# Shaping a nanobody against a YD repeat-containing protein

The target is a YD repeat-containing protein from Prevotella sp. ne3005, or possibly one domain of it: MEMKKVFMTWVLLAVVGSGMAQKKYHDMEVNEVKGPVKSVTMKNWGKPIVTYISPEGKMECEKMSDAVYDENGYLQSIVTQIGGKRTITHTTFIWENGRVKTQIATRKNKKVITNNVYDDRGILVRQIIETDGNEVTYDFYDIQLDDHGNWTSRKTKVAGIEIIYPRTIQYY

The starting binder is a nanobody of 114 residues: QVQLQESGGGLVQAGGSLRLSCAASGSDYEPIAMGWYRQAPGKQREFVAISTMFSPRYAGSVKGRFTISRDNAKNTVYLQMNSLEPEDTAVYYCNVVVGDKNYWGQGTQVTVSA

Backbone model:
């Protein structure tokens, strides 16, 4: 009698907790989005690049191949061809606290290390880029968020030139 | 070391057209931005147009008359200048951003006669 009441209480709490179960894959975090995201579109020199995100949290993009995941669905490495067939990039990912901390990209024997800094909202606000022993810091500002808290526009400066990063997000 | 090859300047009558080109070479990295600035005698260098990964941007004074375009395979930027006015007379400088560095061309004279 009493065990059944205790069991029903624990089962109810477990059901409420399980209603927030994690996705099988974590590619939303690679794309810096949250919520019911269906796709993210950015332009690459006037041509749209669309990244689709499945309900399971797995991304798919025409310019991406050879994705490798760990046993918990965290992306470990991928191949990209953004910029055409001549710009094949192999990227590895280092995760910390459910976010991408570091990306290590290799292109034609050149290595670029990107370290990500997030604010308290989980928004990427700084990238520290290391190439050939040199280090450059890019701060993101004028960050525009949509109603889901995902950035749709941000700015940075590169060598005194303001670069504007727009993207479009579609939701389920 | 990035090297810039500019071409396309010259003398043209008001209402005419010119096309500038600028090819970047000598870098293993793709340019982040390629664009054009200009400097008239006695004035500061001013922004004209820029091409980045995303969308081109134009100075208000040239919007609708000038079109920037890029050949990604050749790392070459073009500036199509239509409906030229005497006020467009300046030395036009190609600007290329690779990594965290700015590179500037030697400049190309554009002269628009009344």

The site consists mostly of target strands, with a few loops. At the start, the binder's CDR2 loop lies against target Met42, Asn44, Trp45 and the stretch from Glu162 to Pro166. CDR1 touches target Val158, while CDR3 reaches target Val136, Val158, Ala159 and Ile161.

All structures and binding outcomes here are computed, and none comes from an experiment. Numbering runs sequentially along each chain rather than following an antibody scheme. Every mutation is in the binder, and each variant is built on, and compared with, the best design so far.

## Met53 to Gln and Phe54 to Trp

Can a variant with these CDR2 mutations out-bind the starting design?

Result: Yes, it is predicted to, and both mutations are kept.

Gln53 preserves methionine's packing on target Asn44 and Trp45 and its backbone hydrogen bond with Trp45. Its amide adds a hydrogen bond to Asn44, which methionine's side chain is poorly equipped to make. Trp54 still covers target Met42, Ile163 and Tyr165, but gives up Ile164 and Pro166. Elsewhere, binder Tyr29 gains a hydrogen bond to target Asp132. Either mutation could be responsible for the gain.

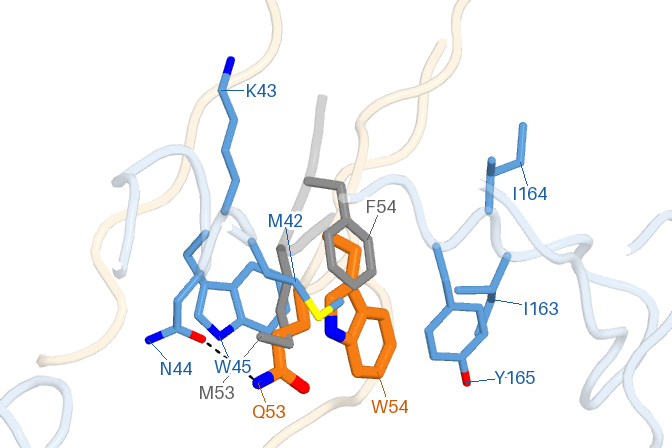
Met53 to Gln and Phe54 to Trp near target Met42, Asn44, Trp45, Ile163 and Tyr165, with old side chains gray, new ones orange and target residues blue. Only one of the repeated predictions is pictured each time, with dashes for its possible hydrogen bonds; the text goes by what most predictions agree on, which may be fewer bonds.

## Gly99 to Leu

Does Gly99 to Leu, in CDR3, disrupt association with the target?

Result: No, predicted association is about the same, and Gly99 stays.

Glycine only grazes target Val158, whereas leucine rests on target Thr131 and makes a backbone hydrogen bond to Tyr138. Meanwhile binder Arg57 loses a salt bridge with target Glu162, so gains and losses may cancel.

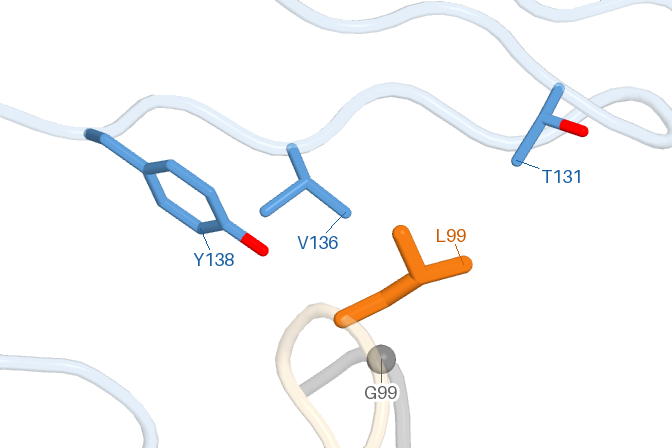
Gly99 to Leu, with target Thr131, Val136 and Tyr138.

## Ser51 to Pro and Arg57 to Ile

Would these CDR2 mutations tighten or loosen the grip on the target?

Result: Loosen it greatly, the prediction says, so both are dropped.

Ser51 lightly touches target Trp45, and Arg57 pairs with target Glu162 and lies against Ile164. The variant has no reliable pose, so its contacts cannot be read. Proline may distort the backbone, and isoleucine cannot offer Glu162 a polar partner, but both explanations are guesses.

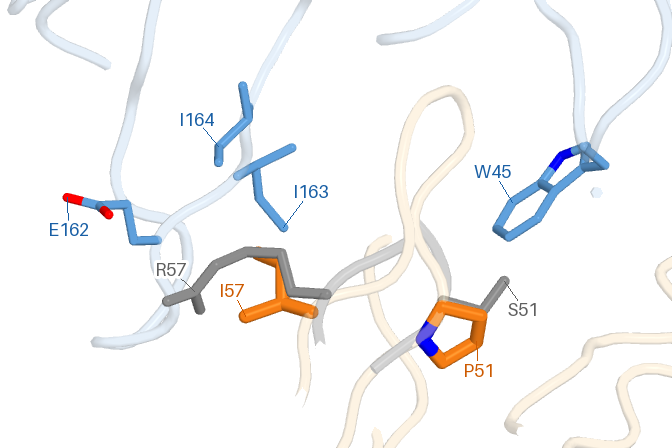
Ser51 to Pro and Arg57 to Ile, with target Trp45, Glu162, Ile163 and Ile164.

## Ala33 to Val and Asn102 to Phe

Do these mutations, in CDR1 and CDR3, strengthen or weaken the complex?

Result: They weaken the modelled complex severely, and neither is kept.

Ala33 just brushes target Ile161, and Asn102 hydrogen-bonds to the backbone of target Ala159. Phenylalanine's side chain cannot make that bond, and both replacements need more room. No trustworthy pose emerges, leaving the cause uncertain.

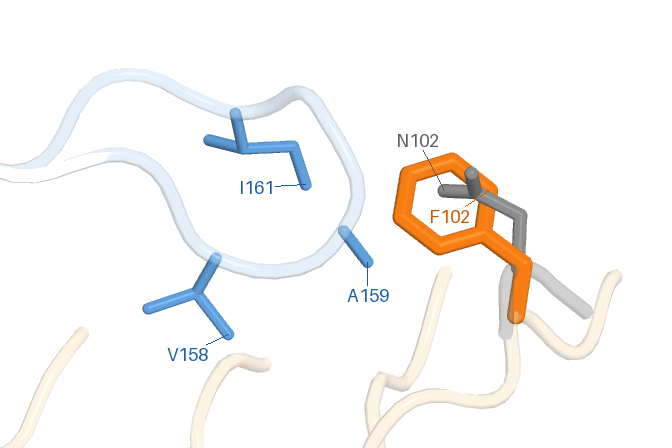
Asn102 to Phe, with target Val158, Ala159 and Ile161.

## Arg57 to Asn

Is the interaction likely to be reinforced by Arg57 to Asn?

Result: Yes, it is predicted to be reinforced, and Asn57 is carried forward.

Arginine's salt bridge with target Glu162 and its packing on Ile164 give way to a hydrogen bond from asparagine to the Glu162 backbone, and the pose shifts. A short amide may suit this strand better than a long, flexible charged chain. As the only mutation, it earns the credit.

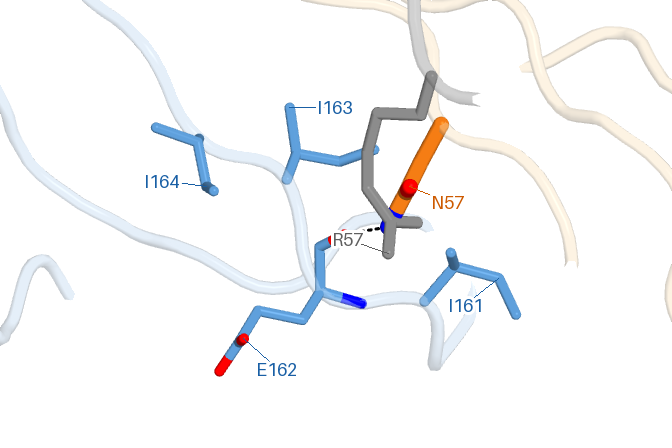
Arg57 to Asn, with target Ile161, Glu162, Ile163 and Ile164.

## Thr52 to Ser and Asn57 to Gly

What do you predict for target engagement with these CDR2 mutations?

Result: Probably weaker engagement, so Thr52 and Asn57 stay.

Thr52 sits against target Val158 and Ile163. Serine, lacking its methyl group, only skims target Trp45 and Ile163. Gly57 loses the hydrogen bond to the target Glu162 backbone and holds no lasting contact. Either loss could explain the decline.

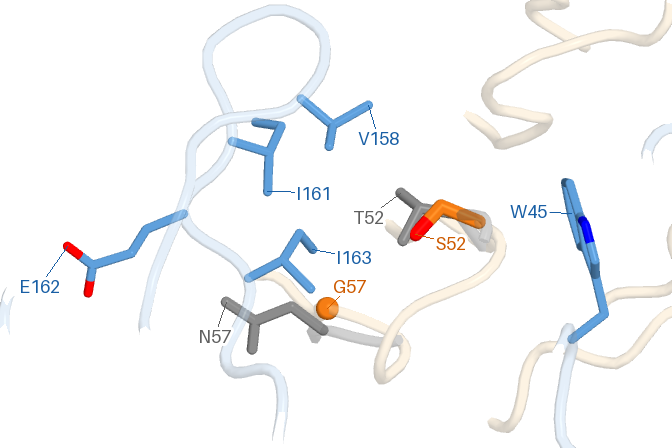
Thr52 to Ser and Asn57 to Gly, with target Trp45, Val158, Glu162 and Ile163.

## Tyr29 to Gln and Asp100 to Asn

Can a variant with these CDR1 and CDR3 mutations out-bind the best design so far?

Result: No, it roughly ties in the prediction, and is set aside.

Tyr29 lies across target Lys110, Thr131 and Asp132, while Gln29, in a shifted pose, meets target Glu2 instead. Position 100 trades a faint touch on target Asn134 for equally faint ones around Val136 and Val158. The contacts do not explain why losing the tyrosine costs so little here.

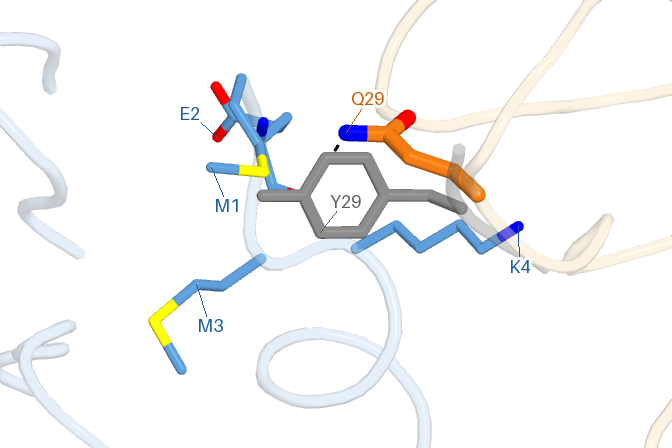
Tyr29 to Gln, with the old binder laid onto the new pose beside target Met1, Glu2, Met3 and Lys4.

## Asp100 to Gly and Asn102 to Gln

Do these CDR3 mutations disrupt association with the target?

Result: No, predicted association is promoted, and both are adopted.

Neither position does much directly. Gly100, like the aspartate, grazes target Asn134, and also Val136. Asn102 has no stable contact by now, and Gln102 only brushes target Ala159. As the pose shifts, however, binder Gly99 gains a backbone hydrogen bond to target Asn134, and binder Lys101 packs against it. Glycine's flexibility may let the loop settle there, though Gln102 could contribute too.

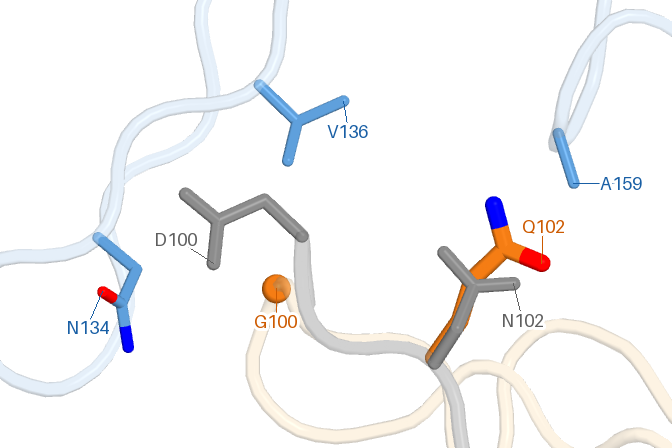
Asp100 to Gly and Asn102 to Gln, with the old binder laid onto the new pose beside target Asn134, Val136 and Ala159.

## Glu30 to Trp and Gly100 to Gln

Would these mutations tighten or loosen the grip?

Result: They are expected to loosen it, and are not kept.

Glu30 forms a salt bridge with target Arg107, while Trp30 finds no steady partner. Gln100 improves on glycine's light touch, packing on target Val136 and hydrogen-bonding to Tyr138. But the pose moves, and binder Asp28 and Tyr29 both leave target Lys110. The CDR1 losses seem to outweigh the new contacts.

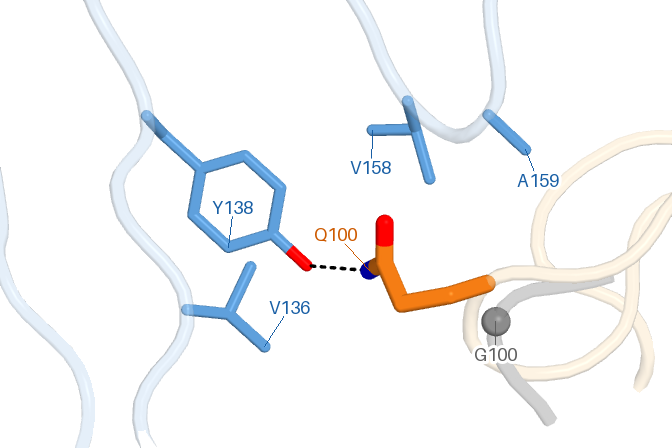
Gly100 to Gln, with the old binder laid onto the new pose beside target Val136, Tyr138, Val158 and Ala159.

## Ser55 to Ile and Gly100 to Lys

Do these mutations strengthen or weaken the complex?

Result: They weaken it sharply in the model, so both are discarded.

Ser55 hydrogen-bonds to the backbone of target Ile164 through both its hydroxyl and its own backbone. Ile55 loses this attachment and leans on target Pro166. Lys100 reaches target Val136, but binder Gly99 and Lys101 let go of target Asn134. Added nonpolar contact apparently fails to repay the lost hydrogen bonds.

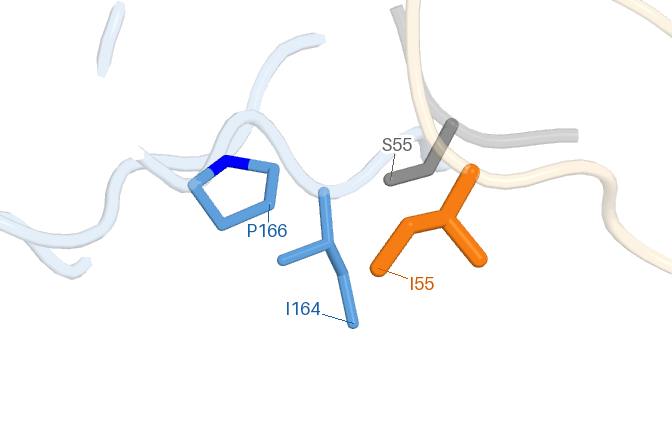
Ser55 to Ile, with target Ile164 and Pro166.

## Ile50 to Phe and Gly99 to Ala

Is the interaction likely to be reinforced by these mutations?

Result: No, it is predicted to be badly undermined, and neither is retained.

Phe50 packs on target Ile161 as isoleucine does, but Ala99 loses glycine's backbone hydrogen bond to target Asn134. The pose shifts, pulling binder Tyr29 off target Val112 and Thr131. The larger ring may be displacing the binder. Leucine was tolerated at 99 before the Asn134 bond formed, so size alone is a poor explanation there.

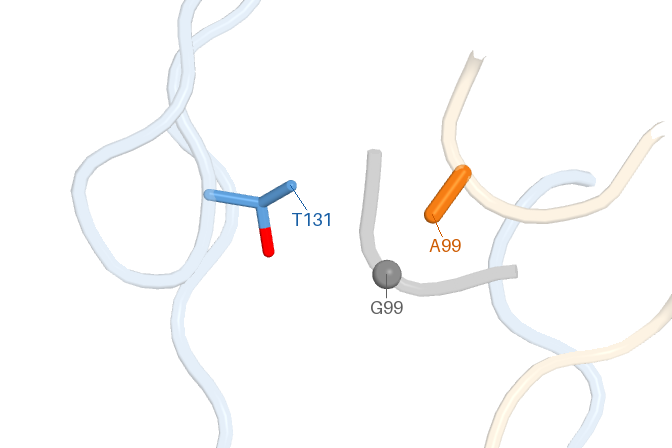
Gly99 to Ala, with target Thr131.

## Ser55 to Asn and Gly100 to Glu

What consequence do you expect these mutations to have for engagement?

Result: Probably weaker engagement, so Ser55 and Gly100 remain.

Asn55 keeps the backbone pairing with target Ile164 and touches Pro166, but lacks serine's side-chain hydrogen bond. Glu100 rests on target Asn134, while binder Gly99 and Lys101 again lose their hold on it. That repeated loss suggests a side chain at 100 disturbs this loop arrangement.

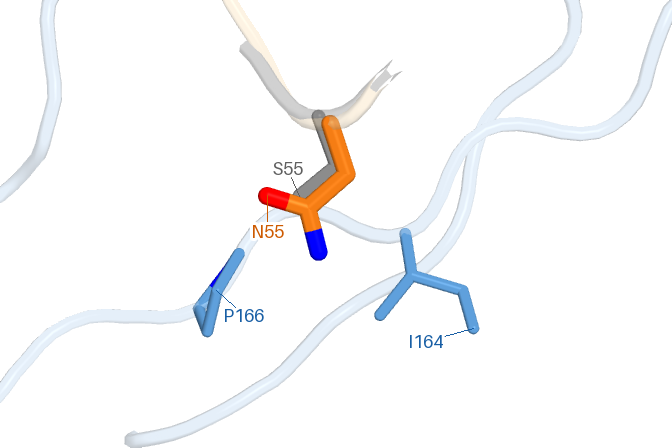
Ser55 to Asn, with target Ile164 and Pro166.

## Pro31 to Val and Pro56 to Thr

Can a variant with these mutations out-bind the best design so far?

Result: Yes, by prediction it can, and both are carried forward.

Pro31 hardly reaches target Trp45, whereas Val31 packs against it, a natural role for a branched nonpolar side chain. Position 56 makes no steady contact as either residue. Binder Gln102 settles on target Ala159, and binder Ser55 loses its backbone pairing with target Ile164 but keeps its hydroxyl bond. Valine's packing is a plausible cause, though removing either proline may also relax a loop.

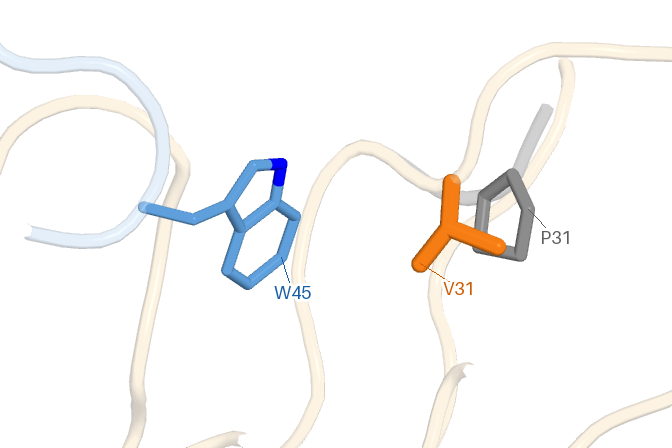
Pro31 to Val, with target Trp45.

## Tyr29 to Arg and Ser55 to Ala

Do these mutations disrupt association with the target?

Result: Yes, predicted association is heavily disrupted, and both are dropped.

Tyr29 spans target Lys110, Val112, Thr131 and Asp132 and hydrogen-bonds to Asp132. Arg29 merely grazes target Met1 and Glu2. Ala55 touches target Pro166 but has no hydroxyl for the Ile164 backbone. In the shifted pose, binder Phe47 and Ile50 also leave target Ile161, so the damage cannot be assigned to one site.

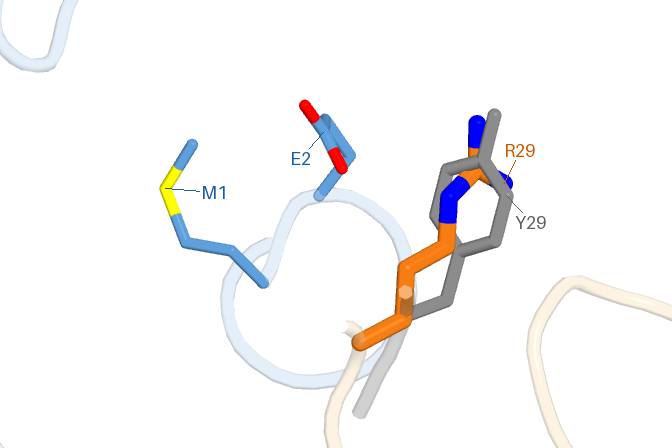
Tyr29 to Arg, with the old binder laid onto the new pose beside target Met1 and Glu2.

## Trp54 to Phe

Would restoring the original phenylalanine tighten or loosen the grip?

Result: Loosen it greatly, according to the model, so Trp54 stays.

Both rings pack on target Tyr165, but only tryptophan hydrogen-bonds to it, since phenylalanine has no ring NH. Binder Asn57 also loses its packing on target Ile161. This lone mutation shows that Trp54 matters in the present design, probably through both its size and its hydrogen bond.

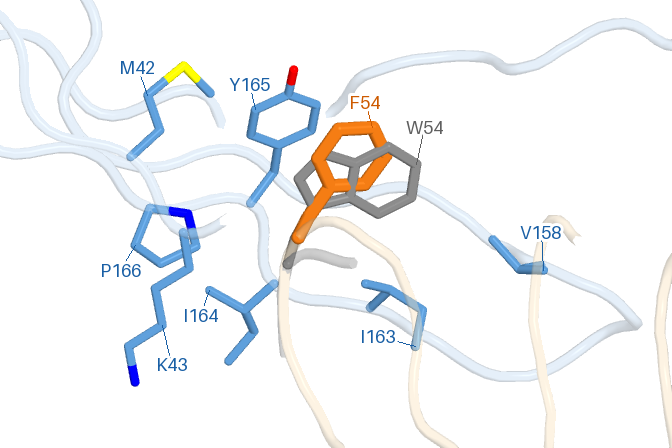
Trp54 to Phe, with target Met42, Ile163, Ile164 and Tyr165.

## Tyr29 to Lys and Gln53 to Arg

Do these mutations strengthen or weaken the complex?

Result: They weaken the predicted complex, and neither is kept.

Arg53 reproduces glutamine's contacts with target Asn44 and Trp45. Lys29 abandons the tyrosine's patch around target Asp132 for a salt bridge with target Glu2. The pose shifts, and binder Phe47 and Ile50 again leave target Ile161. Position 29 is the likelier cause, although the earlier tie with Gln29 suggests that tyrosine's value depends on the rest of the design.

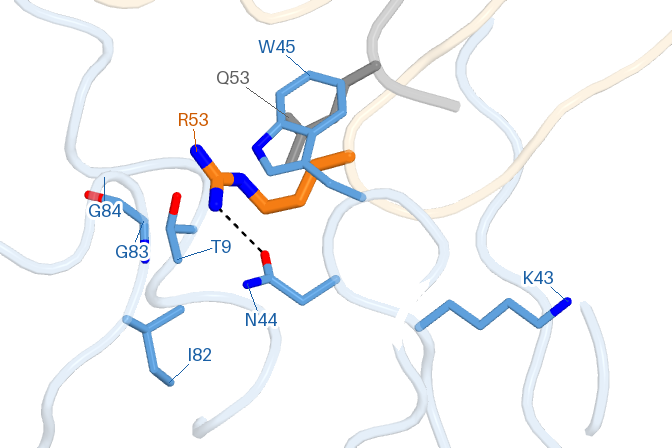
Gln53 to Arg, with target Lys43, Asn44 and Trp45.

## Ile50 to Thr

Is the interaction likely to be reinforced by Ile50 to Thr?

Result: No, it is predicted to be severely undermined, and Ile50 stays.

Isoleucine packs against target Ile161, while the smaller, polar threonine holds no lasting contact. The pose shifts, taking binder Phe47 off Ile161 and binder Tyr29 off target Val112 and Asp132. Together with the Phe50 variant, this suggests that both shape and nonpolar character matter here.

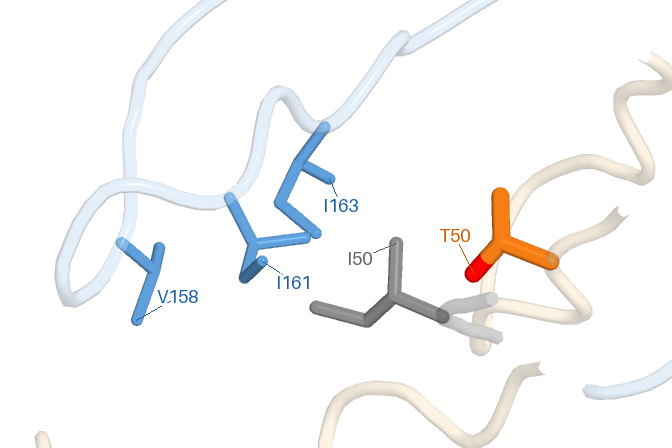
Ile50 to Thr, with target Val158, Ile161 and Ile163.

## The final design

The best design overall carries Pro31 to Val, Met53 to Gln, Phe54 to Trp, Pro56 to Thr, Arg57 to Asn, Asp100 to Gly and Asn102 to Gln. It is predicted to bind far better than the start, with a confidently modelled interface.

Its sequence is: QVQLQESGGGLVQAGGSLRLSCAASGSDYEVIAMGWYRQAPGKQREFVAISTQWSTNYAGSVKGRFTISRDNAKNTVYLQMNSLEPEDTAVYYCNVVVGGKQYWGQGTQVTVSA

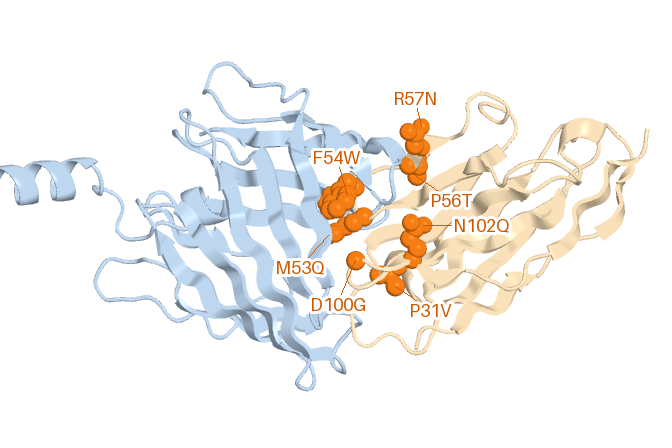
The whole final complex, with the target pale blue, the binder pale orange and the side chains that differ from the start as orange spheres.

## What this target wants

The predictions favor a CDR2 that combines nonpolar packing with hydrogen bonds along target Ile161 to Tyr165. Single mutations give the firmest evidence: binder Ile50 against target Ile161, Trp54 against target Tyr165, and Asn57 bonded to the target Glu162 backbone. Paired mutations also support binder Thr52 on target Ile163 and the Ser55 hydroxyl on the target Ile164 backbone.

Around target Trp45, the favored design places binder Val31, framework Arg70 and Gln53, which also hydrogen-bonds to target Asn44. Binder Tyr29 supplies a ring and a hydroxyl for the patch around target Lys110 and Asp132. In CDR3, the predictions lean toward glycine at 100, with Gln102 resting on target Ala159.

They disfavor shrinking Trp54 to phenylalanine or making Ile50 polar. With less certainty, they also argue against a positive charge at binder position 29, losing the hydroxyl at 55 and long side chains at 100. A new contact, even a salt bridge, tends not to help when the modelled binder slides off its existing ones.